A Helical Minibinder against a Plant Cyclin N-Terminal Domain

The target is a cyclin N-terminal domain-containing protein from the flowering plants (Mesangiospermae). Cyclins are best known as the partners that switch on cell-cycle kinases. The surface covered by the binder is built mostly from target helices and is mixed in character. Greasy residues (L24, I35, L41, A45) and the aromatic Y38 sit among charged ones, with R17 and K37 positive and D46 negative. Structures and binding effects alike were computed, not measured, and any of them could be wrong.

Target sequence: MVSVLELSSNSLARLRRRLLEFLLHSSQKLIVRPIVKYTALSFFADRFFRSISRMRKAELFNDDGCWLLNPLTESNLQLFALVSIWISSKLHDSRPLSVKSLKSLGDVLITDQCFTTRDFAEAERVFMEVQSSDVD

The binder is a 91-residue bundle of helices.

Starting binder sequence: SYEEEVEKILKELFKALDEGDEEKVRELIRKLIKLGMTFFDVVLIYPEDQELFRRVLKIAMEIDEEREKLGEEELIDLKAKGLKALKKFIN

Structure prediction before any mutation:
Amino acid sequence: MVSVLELSSNSLARLRRRLLEFLLHSSQKLIVRPIVKYTALSFFADRFFRSISRMRKAELFNDDGCWLLNPLTESNLQLFALVSIWISSKLHDSRPLSVKSLKSLGDVLITDQCFTTRDFAEAERVFMEVQSSDVD
Amino acid sequence: SYEEEVEKILKELFKALDEGDEEKVRELIRKLIKLGMTFFDVVLIYPEDQELFRRVLKIAMEIDEEREKLGEEELIDLKAKGLKALKKFIN
């Protein structure tokens, strides 16, 4: 299991591309409206990844104890990508995606780890906390 | 491969835009549509500029919101307009 924090710049760029493709594929499978899809891509690629890069540089993962960021793996990042779609649906839809539908999709697409509905809820809290701690 | 074919067509397309060859631009966009390429795929092929990424997301959303209402010729026109807007960020 290789932590994202140990990747070279080229490996990180390739990982980012794979995760964007994963997010796009997932949003198409979930049949979300365009506003939901593109907001999720923005939340994940523009804000979450930027926050992770700053936390990597600051070594904030050393003492946090958050299992989803320590180690930060590709499977955990796939979970955060699905969570970005979930948060976007809550923002834009009166009937947002259910966590059950996200878990069902994750069980199919995330091959190395099975995440529970509790894991999705925890990932949502972590996602929001990571973004709120990243001040310009 | 699919990615190599799409990248080749996109490079030809941006060259045709520079030359003002409107007929070639439309032809190349038809090829991309037949391949199933979305406007978002520009991000996946030219990925590393955050300003480009943000601009593509905005334009792709606008196109996706309108595409089901549009005939093929209007869709080609809309994609051409979006690519012109992105040209300065790609070259």

In the starting model, helix 4 did most of the work. Binder F53 lay against target A45, L57 against Y38, L41 and S42, A60 against Y38, and M61 against I35 and Y38. Binder Q50 hydrogen-bonded to D46. D64 touched P34 and Y38, formed a salt bridge with K37 and hydrogen-bonded to Y38. On helix 3, F40 covered L24 and L41, while the backbone of L44 hydrogen-bonded to R17. This starting binder was the first current lead, and each design below was compared with the lead of its moment.

1. Our model estimated that E3N + F53W + A60W + D64L strongly diminished binding, so the current lead stayed as it was. E3 is on helix 1 and only grazed target E21; the other three positions are on helix 4. In the lead, F53 touched A45, A60 touched Y38, and D64 held K37 and Y38. The edited complex could not be modelled reliably, so its new contacts are unknown. One likely problem was D64L, since leucine has no charge to offer K37, but the four edits were never separated.

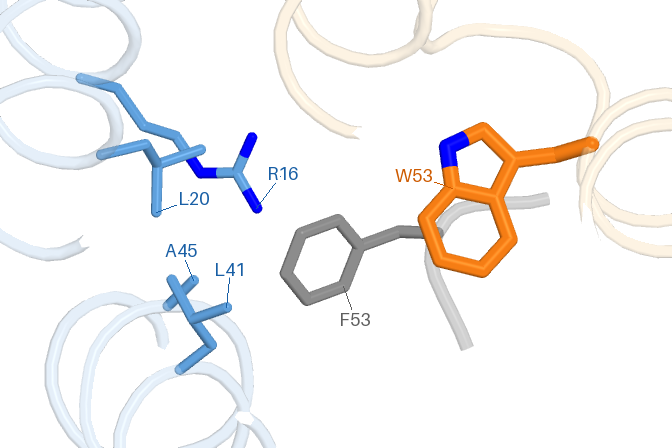
Close-up of F53W, with the old side chain in gray, the new one in orange and target residues R16, L20, L41 and A45 in blue; the variant is laid onto the earlier design's pose. The close-ups each come from a single predicted structure, whose polar contacts are dashed; the text counts only contacts that most of the models share.

2. If the binder takes on L35I + P47V + L52I + A60G, its engagement with the target will likely be enhanced. This design became the current lead. L35 (helix 2) and L52 (helix 4) had no lasting contact with the target before or after. In the loop between helices 3 and 4, P47 had only grazed target R16, whereas the backbone of V47 hydrogen-bonded to it. On helix 4, A60 had rested against Y38, and G60 made only light contact there. The new hydrogen bond may have helped, but the gain belongs to the group.

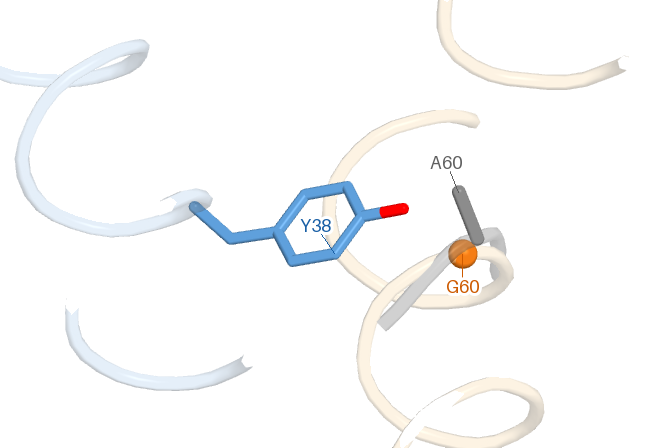
Close-up of A60G beside target residue Y38.

3. Under M61W + E65Y, predicted affinity for the target went down sharply, and the current lead was kept. Both positions are near the end of helix 4. M61 had lain against target I35 and Y38, and E65 against P34. No trustworthy arrangement emerged for W61 or Y65. Both edits brought in large aromatic rings, which were perhaps too bulky for the space the old side chains had used.

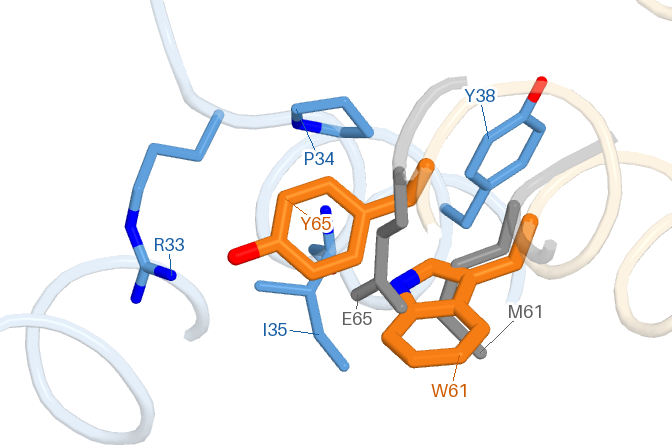
Close-up of M61W and E65Y, with target residues R33, P34, I35 and Y38.

4. Our model estimated that F53M + R54L diminished binding, and the current lead stood. These neighbors are on helix 4. F53 had covered target A45, while R54 had touched D46 and formed a salt bridge with it, despite sitting near the like-charged target R50. The model gave no dependable picture of the new contacts. Leucine is uncharged and cannot pair with D46, which probably contributed, though F53M may have mattered as well.

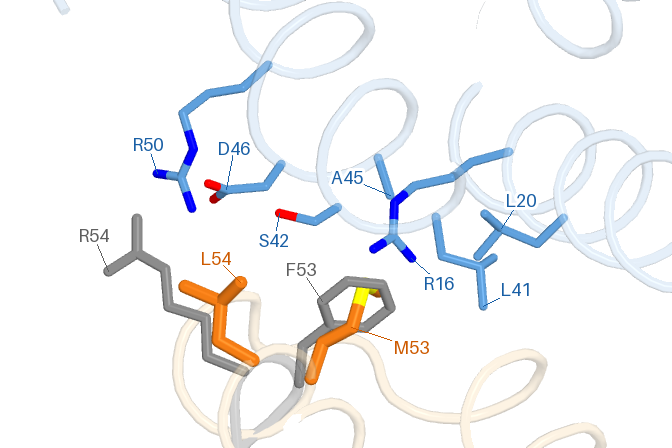
Close-up of F53M and R54L, with target residues R16, L20, L41, S42, A45, D46 and R50.

5. If the binder takes on V25I + Q50R, its engagement with the target will likely be preserved, with little change either way. The current lead was not replaced. V25, on helix 2, had no lasting target contact, and neither did I25. At the start of helix 4, Q50 had hydrogen-bonded to target D46 and touched target R50. Binder R50 instead formed salt bridges with D46 and D136, but it also sat close to the target's own R47 and R50. That repulsion may have offset the new attraction. Elsewhere, Y2 gained contact with H25 and F53 with D46, while L57 lost Y38.

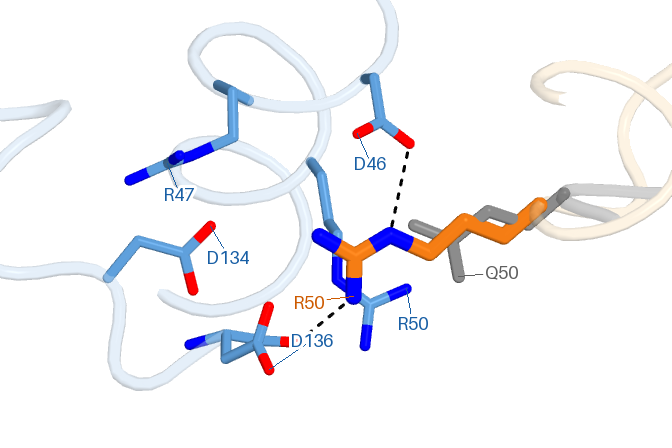
Close-up of Q50R, with target residues D46, R47, R50, D134 and D136.

6. Under E7W + E48Y + L57K + M61E, predicted affinity for the target went down sharply, and the current lead was unchanged. E7 (helix 1) had no steady partner on the target, and E48 (the loop) only skimmed A13. The two helix 4 positions were busier: L57 had lain against Y38, L41 and S42, and M61 against I35 and Y38. The new interface could not be modelled with confidence. Charged side chains at 57 and 61 would suit greasy neighbors such as L41 and I35 poorly, a likely though unisolated cause.

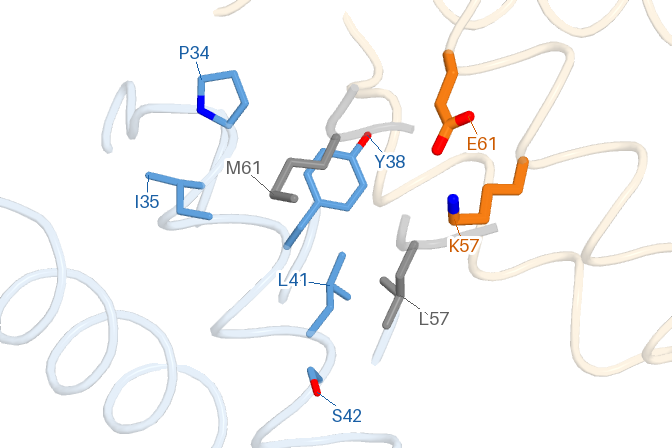
Close-up of L57K and M61E, laid onto the earlier design's pose, with target residues P34, I35, Y38, L41 and S42.

7. Our model estimated that T38N + Q50R strongly boosted binding, and this design became the current lead. T38, in the loop before helix 3, had no lasting target contact, while N38 lightly touched K37. On helix 4, Q50 had hydrogen-bonded to target D46; R50 formed a salt bridge with it, again close to the target's R47 and R50. Opposite charges at D46 are a plausible help. Yet Q50R had made little predicted difference alongside V25I, and the contacts do not explain why this pairing did so much better.

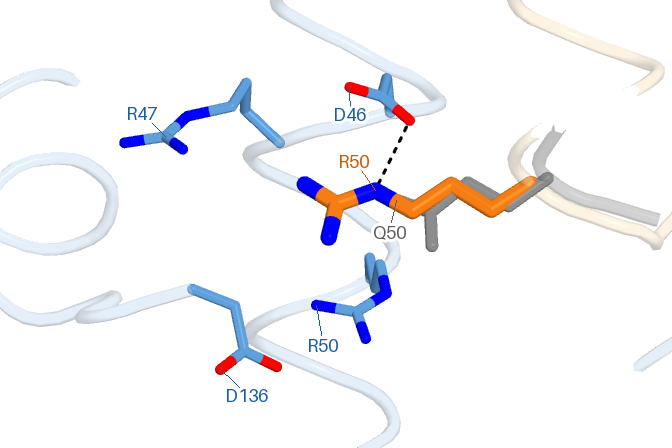
Close-up of Q50R, with target residues D46, R47, R50 and D136.

8. If the binder takes on I45V + E65L, its engagement with the target will likely be preserved. The current lead stayed in place. On helix 3, I45 had touched target R17, E21 and L24; V45 kept the first two and exchanged L24 for L20. On helix 4, L65 rested against P34 just as E65 had. Valine is only slightly smaller than isoleucine and equally greasy, which fits the small predicted effect.

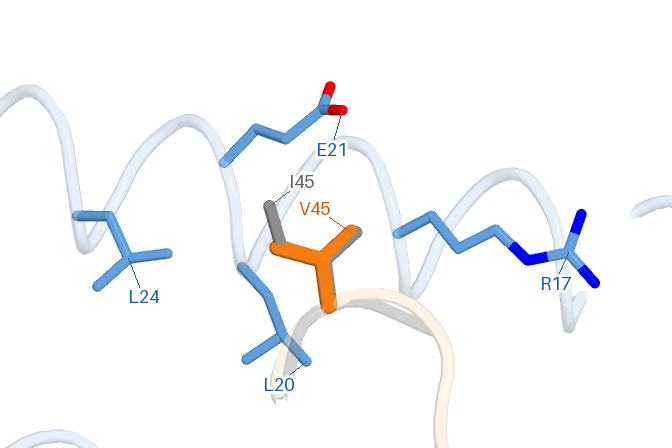
Close-up of I45V, with target residues R17, L20, E21 and L24.

9. Under Y46S + M61Q, predicted affinity for the target went down sharply, so the current lead remained. On helix 3, Y46 had covered target R17, but S46 had no lasting contact. On helix 4, Q61 kept I35 and Y38 and added P34. The binder also shifted on the target. L44 and V47 gained contact with L20, and the V47 backbone hydrogen-bonded to R50. Against that, D41 lost both L24 and its salt bridge with K37, and I45 lost R17. Serine is much smaller than tyrosine, so the loss at R17 probably mattered, but M61Q cannot be cleared.

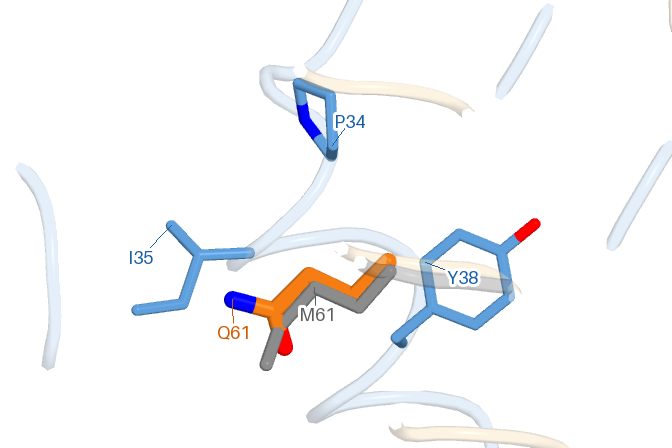
Close-up of M61Q, with target residues P34, I35 and Y38.

10. Our model estimated that N38D + E48R + F53I + R54N strongly diminished binding, and the current lead was retained. N38 and E48 are loop residues; N38 had lightly touched target K37, and E48 had done the same with A13, R16 and R17. On helix 4, F53 had lain against A45 and D46, and R54 had formed a salt bridge with D46. Where the new side chains settled could not be predicted reliably. E48R probably hurt by placing a positive charge near R16 and R17, but any of the four could have contributed.

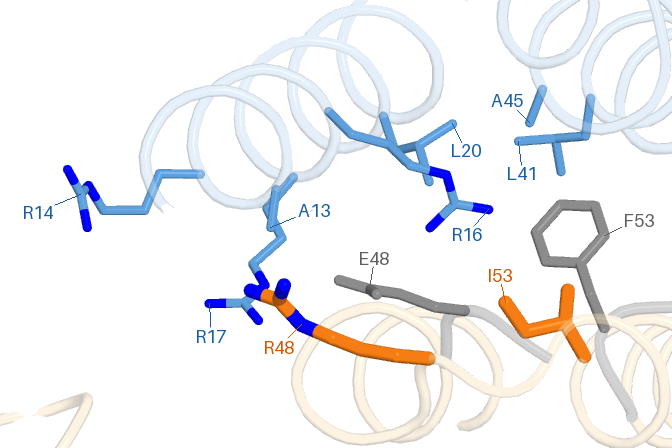
Close-up of F53I and E48R, laid onto the earlier design's pose, with target residues A13, R14, R16, R17, L20, L41 and A45.

11. If the binder takes on N38V + E48A + L57Y + E65D, its engagement with the target will likely be badly impaired. The current lead was not displaced. In the loops, V38 left K37 and grazed Q28, while A48 gained a backbone hydrogen bond to R16 and contact with R17 and L20. On helix 4, L57 had touched L41 and S42; Y57 touched Y38 and S42, and its side chain hydrogen-bonded to the backbone of Y38. D65 lost P34. The binder shifted, giving M37, F40 and D41 new contacts with Y38. It also cost Y46 its contact with R17, V47 its backbone hydrogen bond to R16, and R50 its contact with D46. Those losses may have outweighed the gains, but the contacts do not single out one edit.

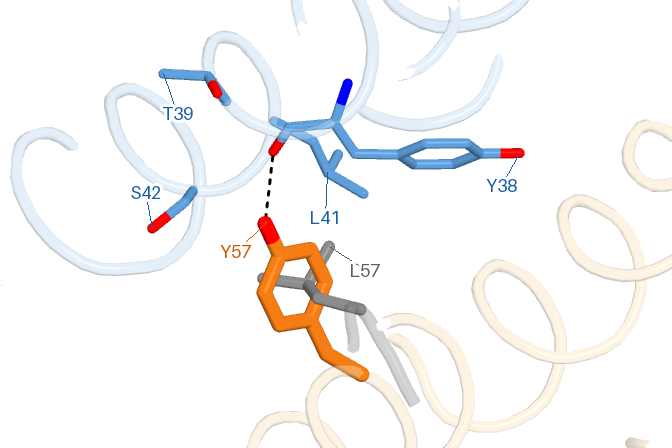
Close-up of L57Y, with target residues Y38, T39, L41 and S42.

12. Under R54K + D64A, predicted affinity for the target went down sharply, and the current lead held. Both positions are on helix 4. R54 had paired with target D46, but K54 only grazed it, despite keeping the positive charge. D64 had held K37 and Y38 and touched P34; A64 kept only P34. The G60 backbone lost its hydrogen bond to Y38, and E65 lost P34. New contacts from D41 and L44 to Y38 did not make up the difference. Alanine cannot form a salt bridge with K37, a likely part of the cost.

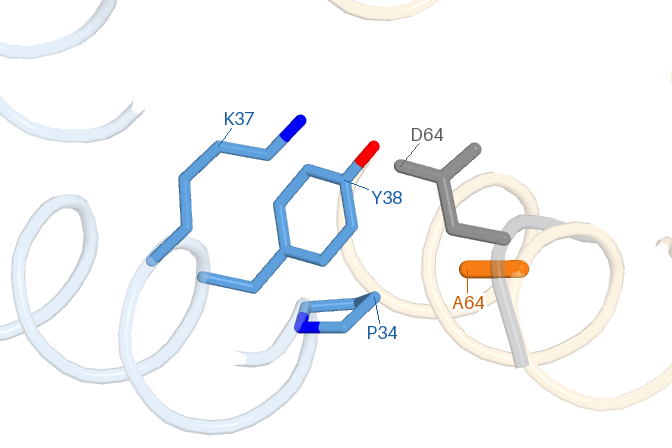
Close-up of D64A, with target residues P34, K37 and Y38.

13. Our model estimated that N38Y + R50L diminished binding, leaving the current lead in place. In the loop, Y38 grazed target Q28 as well as K37. On helix 4, binder R50 had formed a salt bridge with D46; L50 kept only its contact with target R50. M37, F40 and D41 gained contacts with the target's Y38, while R54 lost contact with D46, the G60 backbone lost its hydrogen bond to Y38, and M61 lost I35. Leucine cannot pair with D46, which probably hurt, even though it also removed a positive charge from beside the target's R47 and R50.

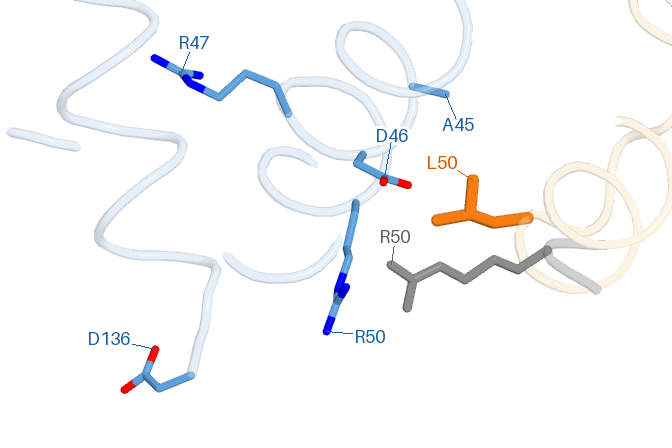
Close-up of R50L, with target residues A45, D46, R47, R50 and D136.

14. If the binder takes on V47D + G60T + M61V + D64F, its engagement with the target will likely be badly impaired. The current lead was kept. V47 is in the loop and the rest are on helix 4, and none of the four new residues had a lasting target contact. Gone were the backbone hydrogen bonds from V47 to R16 and from G60 to Y38, the contacts of M61 with I35 and Y38, and D64's hold on K37 and Y38. The binder shifted, and new contacts from D41 and L44 to Y38 and from E48 to R16 did not compensate. Phenylalanine has no charge for K37, which likely contributed.

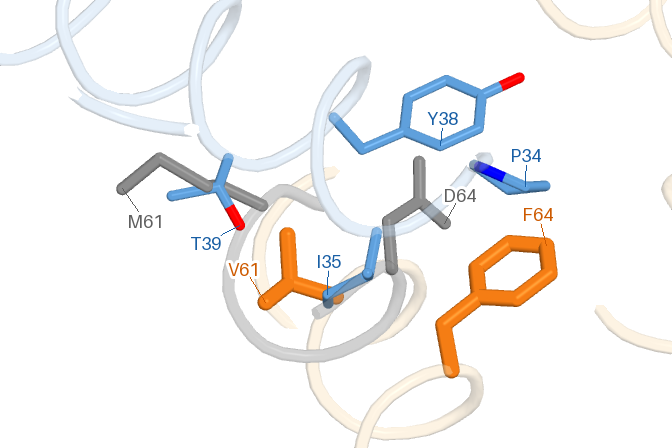
Close-up of D64F and M61V, with the old binder laid onto the new pose and target residues P34, I35, Y38 and T39.

15. Under Y46T + R50E + F53A + R54W, predicted affinity for the target went down sharply, and the current lead was untouched. Y46, on helix 3, had covered target R17. On helix 4, R50 and R54 had both formed salt bridges with D46, and F53 had lain against A45 and D46. The edited interface could not be placed with any certainty. R50E probably hurt by setting a negative charge near D46, although the design changed too much to assign the blame.

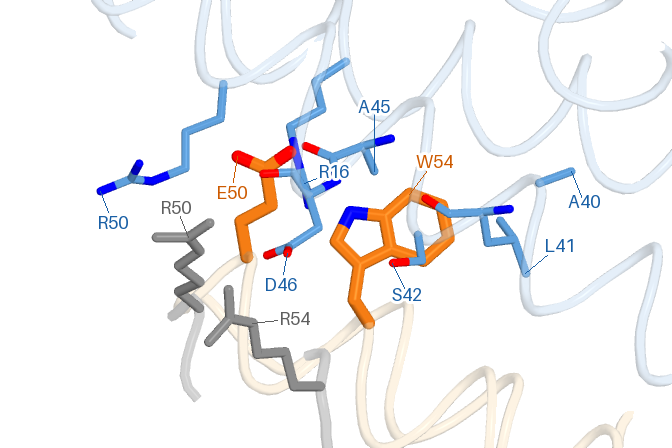
Close-up of R50E and R54W, laid onto the earlier design's pose, with target residues R16, A40, L41, S42, A45, D46 and R50.

16. Our model estimated that E3R + F39I boosted binding, and this design became the current lead. On helix 1, E3 had no lasting target contact, while R3 formed a salt bridge with target E21. F39, on helix 3, had no steady contact before or after the edit. The opposite charges of R3 and E21 offer a likely reason for the gain, but F39I was never tested apart from it.

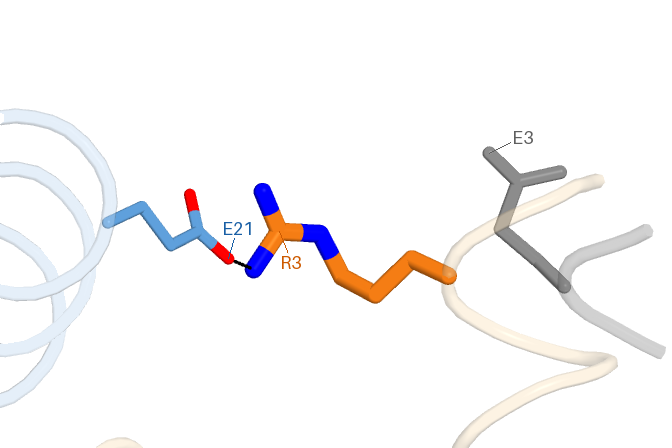
Close-up of E3R, with target residue E21.

The last of these designs was the best overall, with predicted binding far stronger than the start. It carried E3R, L35I, T38N, F39I, P47V, Q50R, L52I and A60G.

Final binder sequence: SYREEVEKILKELFKALDEGDEEKVRELIRKLIKIGMNIFDVVLIYVEDREIFRRVLKIGMEIDEEREKLGEEELIDLKAKGLKALKKFIN

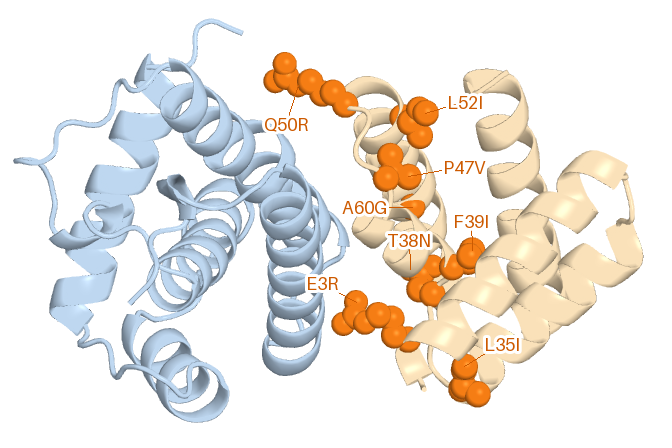
The whole final complex, with the target in pale blue, the binder in pale orange and the side chains that differ from the start as orange spheres.

What, then, did this target want from a binder? The predictions favored a helix 4 that matched the surface residue by residue. Near target D46 they favored positive charge: arginine at 50 and 54. Leucine or glutamate at 50 appeared only in weaker designs, as did leucine, asparagine, lysine or tryptophan at 54. The benefit of Q50R still depended on its company.

Further along, F53 served A45, L57 served L41 and S42, and M61 served I35 and Y38. Every replacement tried at these three positions came in a losing group, so keeping them is the safer choice, though none was tested alone. D64 deserves the same care. It offered a negative charge to K37 and a hydrogen bond to Y38, and leucine, alanine and phenylalanine there all accompanied large predicted losses. Position 60 favored something small: glycine came with a gain, while tryptophan and threonine came with losses. Position 65 was more forgiving, since leucine was tolerated, although tyrosine and aspartate fell in losing groups.

On helix 3, a greasy side chain suited position 45, and Y46 was best left to cover R17. In the loop, V47 supplied a backbone hydrogen bond to R16, and E48 put a negative charge beside R17. On helix 1, arginine at 3 suited E21. Above all, the predictions advise against charge in the greasy stretch, bulky rings at tight positions, and the loss of charges that pair with D46 or K37. Because most edits came in groups, these remain well-grounded guesses, not settled rules.